Biochemist: A glutamate on one helix of Protein RKD1-like, our target from Pentapetalae, has three nanobody side chains gathered around it.
The target is: MGYINCGMQRERTRNLTLKEIENYFHLPIEKAAKKMEFSATVVKKICRKYGLSRWPHRKIQSMEKKISNWVESLSSNDPKERARAKKEIENLQREIAKFGEGSSKLGDD
The starting nanobody is: QVQLQESGGGLVQAGGSLRLSCAASGSISSGQFMTWYRQAPGKQREWVATMTRFFRESYASSVEGRFTLSRDNAKNTVYLQMNSLKPEDTAVYYCNLLDGINEYWGQGTQVTVSS

A model of the two together, with the target as the first chain:
């Protein structure tokens, strides 16, 4: 219940970064903020600072579901299907990781 | 630079239970996507169960309802609780971590289920 009084109380001791916030992208933002012991307003501010304009909860859940579907193909008897599944999983994990990278790094590649 | 350590294997009678652990150490860049595989003598390695980075669980049909994944993020450890064990569950169980495109394997832990 301390979020309203001083939403910044734990920020200095934990140095909240986009990388840390990404561990909670699978949750609705209110639940994510509660687990990090910050207000949703503080979490949104940090996200916007790093170029993440929309909390990605639904996109993350969609991609995680796709990964789960491909995981079953890792036990296929067909080596080509196993290789495809692994590549698709890797691509989806890379797409998920992009949410935590921030827009300031977009031109490095 | 990532090392995986499996533990918790052993000998158990049919119907019994074991809990396997897979602890990850070292630098992990994109979070933990962890999979259990097993390999019985003379058989190909088969997928058993996966916990995705965001806690989605998937199980092979042969173990669904009997095996349960859980995770302790503070210890970077995934657990496989194996209940109602059968002789056909006898195998070396391997932990696999997929961190982006980097793949890491543990050394395996033997599970033997006697009739």
């Amino acid at each position: 219940m301390g979020y309203i009084n001083c939403g910044m109380q734990r920020e200095r001791t934990r140095n909240l970064t986009l990388k840390e916030i990404e561990n909670y992208f699978h949750l609705p933002i209110e639940k994510a903020a509660k687990k990090m012991e910050f207000s949703a307003t503080v979490v949104k501010k940090i996200c916007r600072k790093y170029g993440l304009s929309r909390w990605p909860h639904r996109k993350i859940q969609s991609m995680e579901k796709k990964i789960s579907n491909w995981v079953e193909s890792l036990s296929s008897n067909d080596p080509k299907e196993r290789a495809r599944a692994k590549k698709e999983i890797e691509n989806l994990q890379r797409e998920i990781a992009k949410f935590g990278e921030g827009s300031s790094k977009l031109g490095d590649d | 630079q990532v090392q995986l350590q499996e533990s918790g294997g052993g000998l158990v009678q049919a119907g019994g239970s074991l809990r396997l652990s897979c602890a990850a150490s070292g630098s992990i860049s994109s979070g933990q996507f962890m999979t259990w595989y097993r390999q019985a003598p003379g058989k190909q390695r088969e997928w058993v169960a996966t916990m995705t980075r965001f806690f989605r669980e998937s199980y092979a049909s042969s173990v669904e309802g009997r095996f349960t994944l859980s995770r302790d993020n503070a210890k970077n450890t995934v657990y496989l609780q194996m209940n109602s064990l059968k002789p056909e569950d006898t195998a070396v169980y391997y932990c696999n971590l997929l961190d982006g495109i980097n793949e890491y394997w543990g050394q395996g832990t033997q599970v033997t289920v006697s009739s």

Structural biologist: That is the target's E64, numbering each chain sequentially rather than by an antibody scheme. All the structures and binding effects here come from computer prediction, not laboratory measurement. Each variant is compared with its parent, the best design so far. Swapped residues are the nanobody's, and their partners are the target's.

Biochemist: Take F54->I, S58->N and I101->N. In CDR2, F54 lies against N23, H26, I60, E64 and I96, and S58 grazes S68 and V71. In CDR3, I101 brushes E90 and R94. Is this variant predicted to bind worse than the parent?

Structural biologist: Yes, far worse, with no reliable pose. Losing the ring from that broad pocket is a plausible cause, but the three swaps cannot be separated.

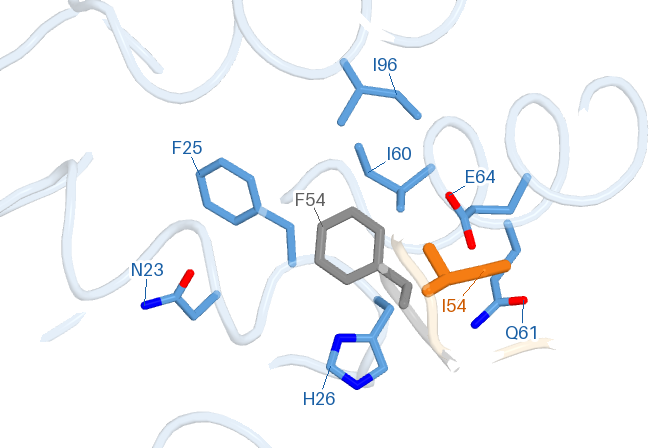
F54->I overlaid on the parent's pose near H26, I60, E64 and I96, with the old side chain gray, the new one orange and target residues blue. Throughout, dashed lines are the polar contacts of just the one model drawn; a bond that most other predictions lack is treated as absent in the text.

Biochemist: R53 in CDR2 forms a salt bridge with E22. Would R53->L be a gain or a loss?

Structural biologist: A large predicted loss. The complex becomes uncertain, probably because leucine has no charge to offer the glutamate.

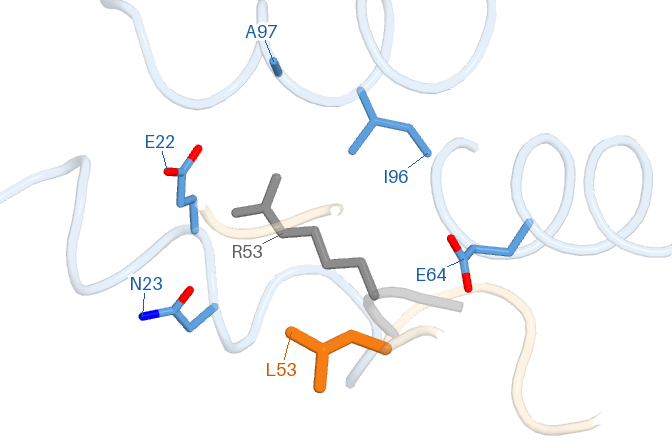
R53->L overlaid on the parent's pose, near E22 and N23.

Biochemist: F55 in CDR2 only skims H26. What is your verdict on F55->I?

Structural biologist: Unfavourable; predicted binding drops sharply and no clear pose emerges. So light a contact does not explain that, though branching near the backbone might disturb the loop.

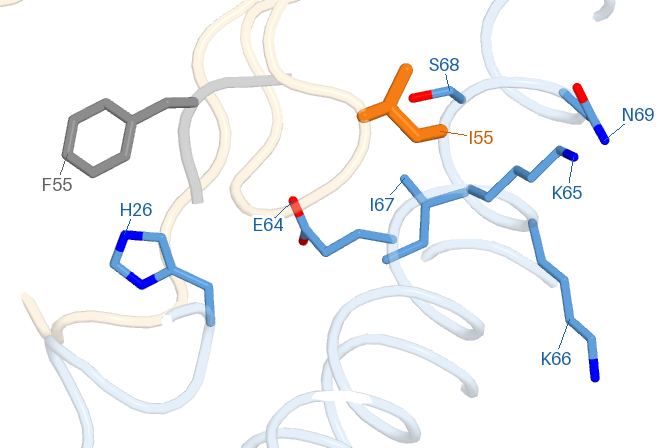
F55->I overlaid on the parent's pose, near H26 and E64.

Biochemist: F33 in CDR1 rests on I67, V71, I89 and Q93. In CDR3, I101 brushes E90 and R94, and E103 pairs with K86. Weaker or stronger with F33->H, I101->V and E103->V?

Structural biologist: Much weaker, as modelled, with no dependable placement. A polar ring on a mostly greasy patch could hurt, as could losing the salt bridge.

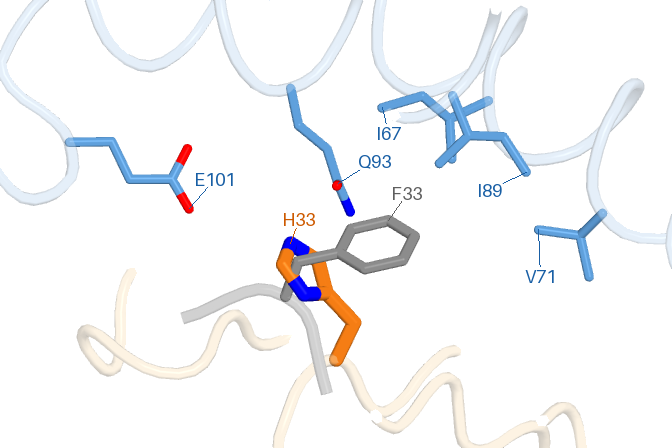
F33->H beside the target's I67, V71, I89 and Q93.

Biochemist: F55, S58 and I101 make glancing contacts with H26, S68/V71 and E90/R94, respectively. Do F55->L, S58->G and I101->V improve recognition?

Structural biologist: No, predicted recognition worsens greatly, leaving the pose unresolved. The contacts offer little explanation, although this is another aliphatic replacement for F55.

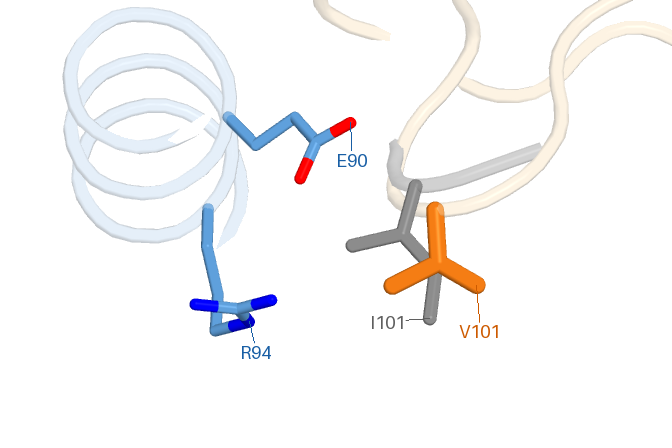
I101->V overlaid on the parent's pose, near E90 and R94.

Biochemist: Consider S29->L, F54->Y and R56->F. S29 in CDR1 grazes K19, F54 occupies its pocket, and R56 in CDR2 hydrogen-bonds to Q61 while lying along E64 and K65. Is this variant worse?

Structural biologist: Yes, far worse in the prediction, with no trustworthy pose. Phenylalanine cannot keep the bond to Q61, but either other swap could contribute.

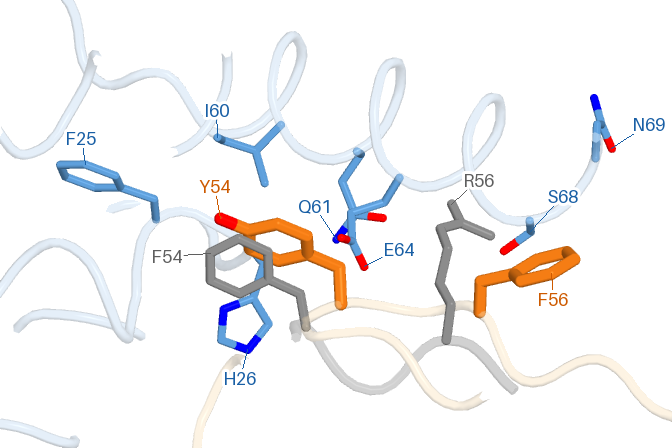
F54->Y and R56->F overlaid on the parent's pose, near H26, I60, Q61 and E64.

Biochemist: Would R56->K alone, at that contact with Q61, E64 and K65, be a gain or a loss?

Structural biologist: A large computed loss. Lysine merely brushes E64 and S68, and the Q61 bond disappears. Positive charge seems insufficient; arginine's flat, hydrogen-bonding end may be what counts.

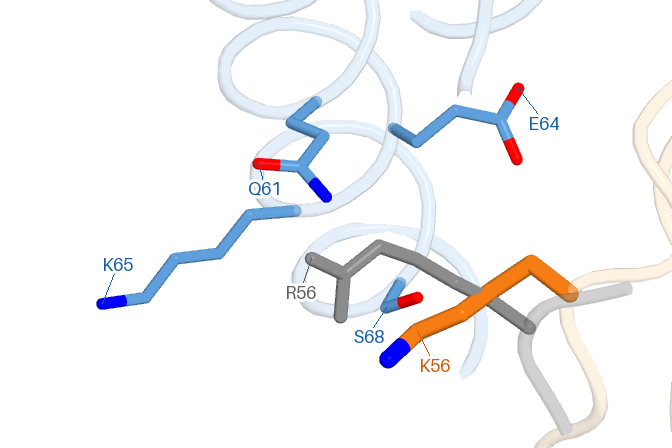
R56->K beside Q61, E64, K65 and S68.

Biochemist: And your verdict on R56->M, against the same three residues?

Structural biologist: Unfavourable; expected binding falls steeply, without a settled pose. Methionine is long but, like lysine, lacks a broad polar end, which may explain both results.

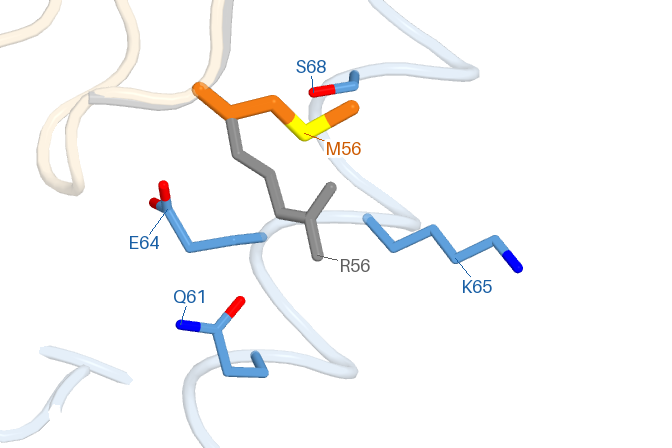
R56->M overlaid on the parent's pose, near Q61, E64 and K65.

Biochemist: T52 in CDR2 hydrogen-bonds to E64, R53 pairs with E22, and G100 in CDR3 skims E90 and Q93. Weaker or stronger with T52->V, R53->K and G100->N?

Structural biologist: Predicted to be much weaker, with the placement unclear. Valine lacks the hydroxyl for E64, lysine shortens the reach to E22, and asparagine may crowd the loop. None is isolated.

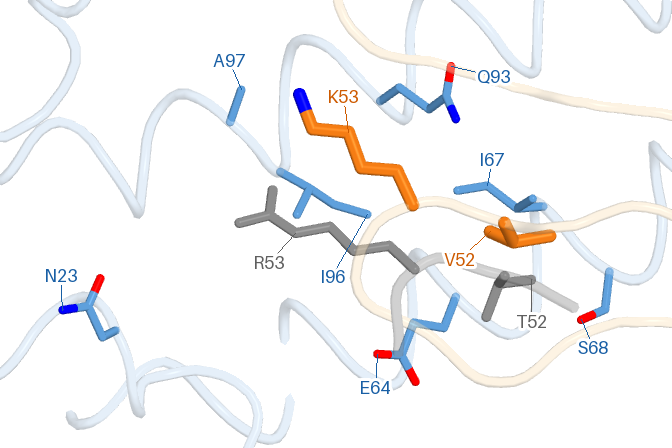
R53->K and T52->V near N23, E64, I67 and I96.

Biochemist: L98 in CDR3 leans on E90. Does L98->R improve recognition when joined by T52->K at the E64 bond and G100->N beside E90 and Q93?

Structural biologist: No, modelled recognition is far poorer, and no convincing complex forms. Both new charges could suit glutamates, but longer side chains may not fit.

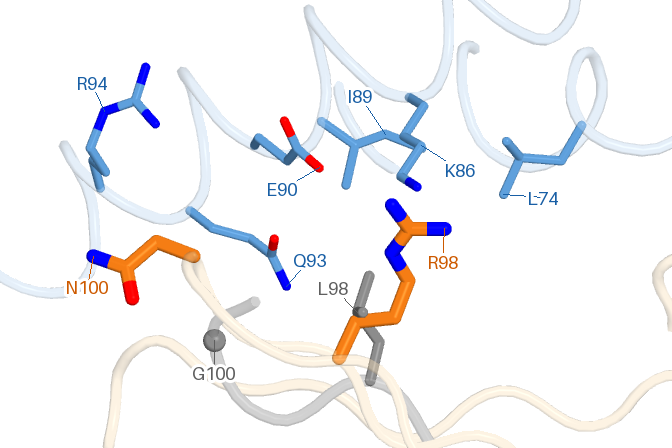
L98->R and G100->N near I89, E90 and Q93.

Biochemist: Now S29->N, F54->R and I101->D, changing the light K19 contact, the pocket residue and the light E90/R94 contact. Is this variant worse?

Structural biologist: Yes, far worse by prediction, with no firm pose. Arginine may sit badly between I60 and I96, and aspartate could repel E90.

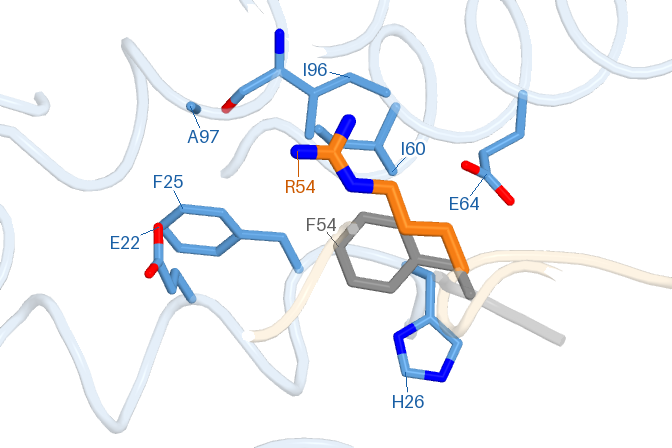
F54->R overlaid on the parent's pose, near F25, H26, I60 and I96.

Biochemist: Would F33->I alone, on the patch of I67, V71, I89 and Q93, be a gain or a loss?

Structural biologist: A predicted gain. I33 contacts only Q93, but the nanobody's G31 and L98 gain backbone hydrogen bonds to that glutamine. T52 loses its packing on E64, and L98 its packing on E90. A smaller hydrophobic residue may let the loops settle closer to Q93. This becomes the parent.

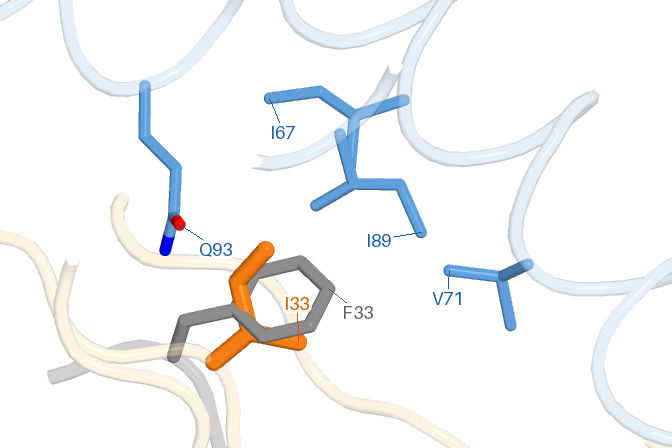
F33->I beside I67, V71, I89 and Q93.

Biochemist: In this parent, the G31 backbone in CDR1 bonds to Q93, T52 bonds to E64, and F55 rests on H26. Your verdict on G31->S, T52->S and F55->Y?

Structural biologist: Unfavourable; computed binding drops heavily and the pose is uncertain. All three could in principle keep those contacts, so the cause is unclear.

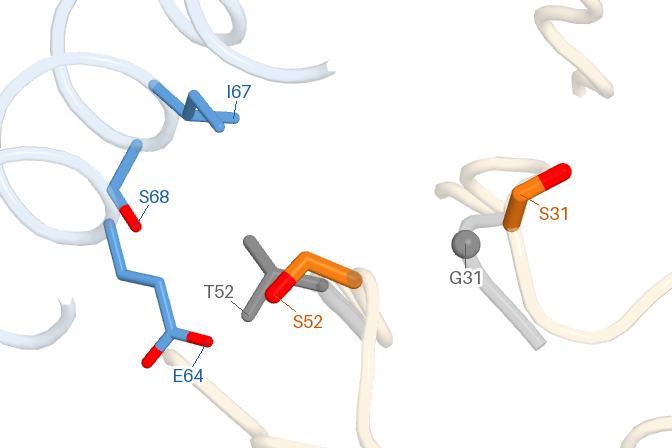
T52->S and G31->S, with the target's E64, I67 and S68.

Biochemist: F54 still fills its pocket, with a backbone bond to E64. F55 rests on H26, and R56 meets Q61, E64 and K65. Weaker or stronger with F54->Y, F55->R and R56->Y?

Structural biologist: Stronger, as predicted. Y54 trades N23 for E22 and F25, keeping its other contacts. R55 adds a hydrogen bond to H26. Y56 gives up the Q61 bond but spreads over Q61, E64, K65 and S68, perhaps supplying a flat, polar-tipped surface as arginine did. T52 packs on E64 again and the R53 backbone bonds to it, while the nanobody's framework W47 leaves V71. F54->Y also appeared in a much weaker variant, so credit belongs to the combination, which becomes the parent.

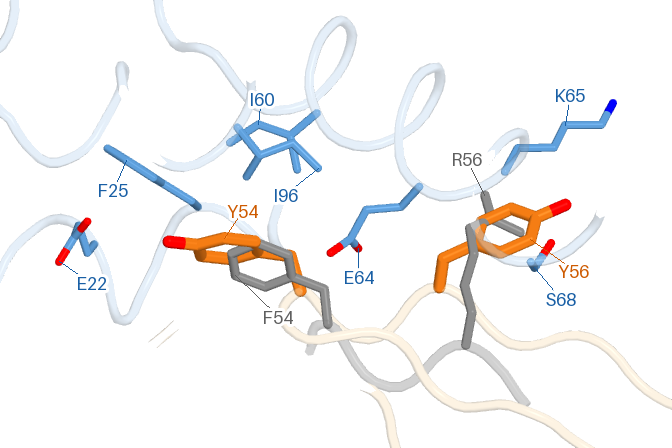
F54->Y and R56->Y among E22, F25, I60, E64, K65 and S68.

Biochemist: Here G31 bonds to Q93 through its backbone, R55 bonds to H26, and I101 rests on E90. Do G31->D, R55->E and I101->L improve recognition?

Structural biologist: No, predicted recognition worsens. D31 and L101 keep their partners, I33 gains V71, and Y54 bonds to the E22 backbone. But E55 leaves H26 and only grazes E64, and R53 loses its backbone bond to E64. An acid beside that glutamate is my main suspect, though it is not isolated.

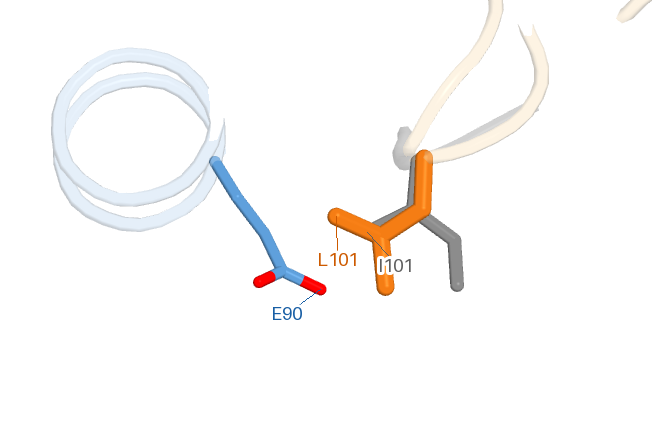
I101->L beside E90.

Biochemist: E103 now only brushes K86. Is the E103->D variant worse?

Structural biologist: No, it is predicted to be about equivalent. Aspartate brushes K86 too, so shortening this peripheral acid probably matters little. The parent stays.

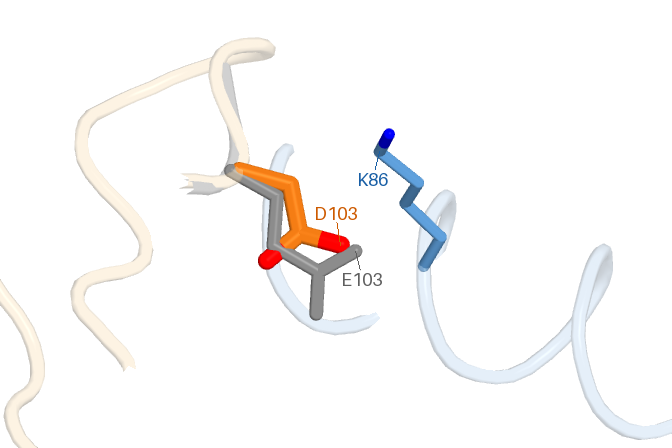
E103->D beside K86.

Biochemist: I33 now rests on I67, Y56 covers Q61, E64, K65 and S68, and L98 meets I89. Would I33->V, Y56->W and L98->M be a gain or a loss?

Structural biologist: Neither one, as modelled. V33 keeps I67, and W56 packs much as before while hydrogen-bonding to S68. M98 adds L74 and a backbone bond to Q93, but G31 loses its own. These trades may cancel, and the parent stays.

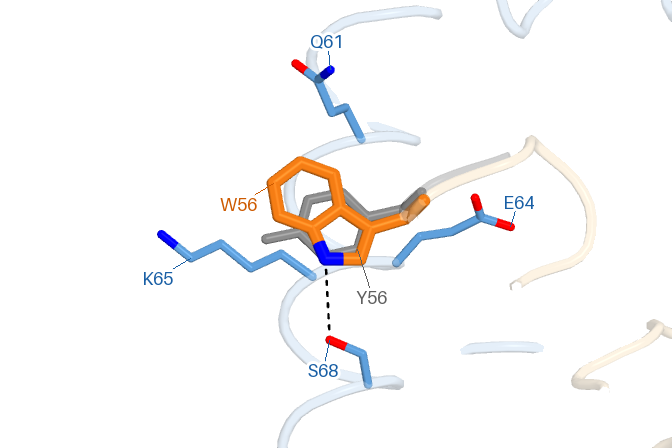
Y56->W beside Q61, E64, K65 and S68.

Biochemist: Which design is best overall?

Structural biologist: The one carrying F33->I, F54->Y, F55->R and R56->Y, predicted to bind far better than the start, with a confident interface.
Its sequence is: QVQLQESGGGLVQAGGSLRLSCAASGSISSGQIMTWYRQAPGKQREWVATMTRYRYESYASSVEGRFTLSRDNAKNTVYLQMNSLKPEDTAVYYCNLLDGINEYWGQGTQVTVSS

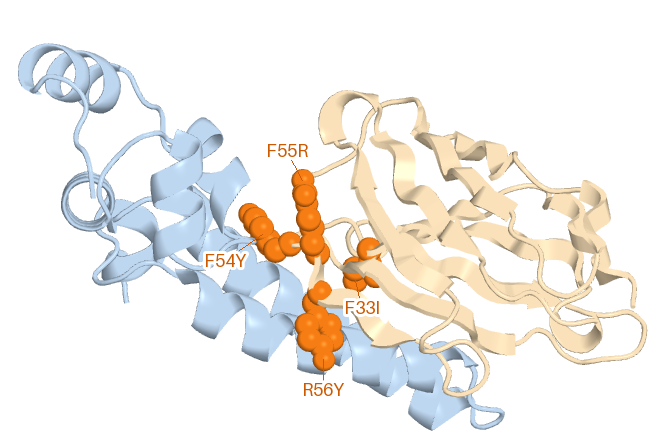
The whole final complex, with the target pale blue, the nanobody pale orange and side chains that differ from the start as orange spheres.

Biochemist: What does this target want from a binder?

Structural biologist: The predictions favour an interface carried by CDR2 around the target's E64, which bonds to T52 and to the backbone at 53 and 54. They favour arginine at 53 for E22, an aromatic ring at 54 for the pocket of F25, H26, I60 and I96, arginine at 55 for H26, and a broad, polar-tipped residue such as tyrosine or tryptophan at 56. On the neighbouring patch, they favour a compact hydrophobic residue at 33 against I67, a hydrophobic one at 98 against I89, and a backbone bond to Q93. Either acid serves at 103.

They argue against leucine at 53, isoleucine at 55, and lysine or methionine at 56, each costly alone in the starting design. Avoiding an acid at 55, a non-aromatic residue at 54 or a change to T52 is more tentative advice, since those swaps only appear alongside others.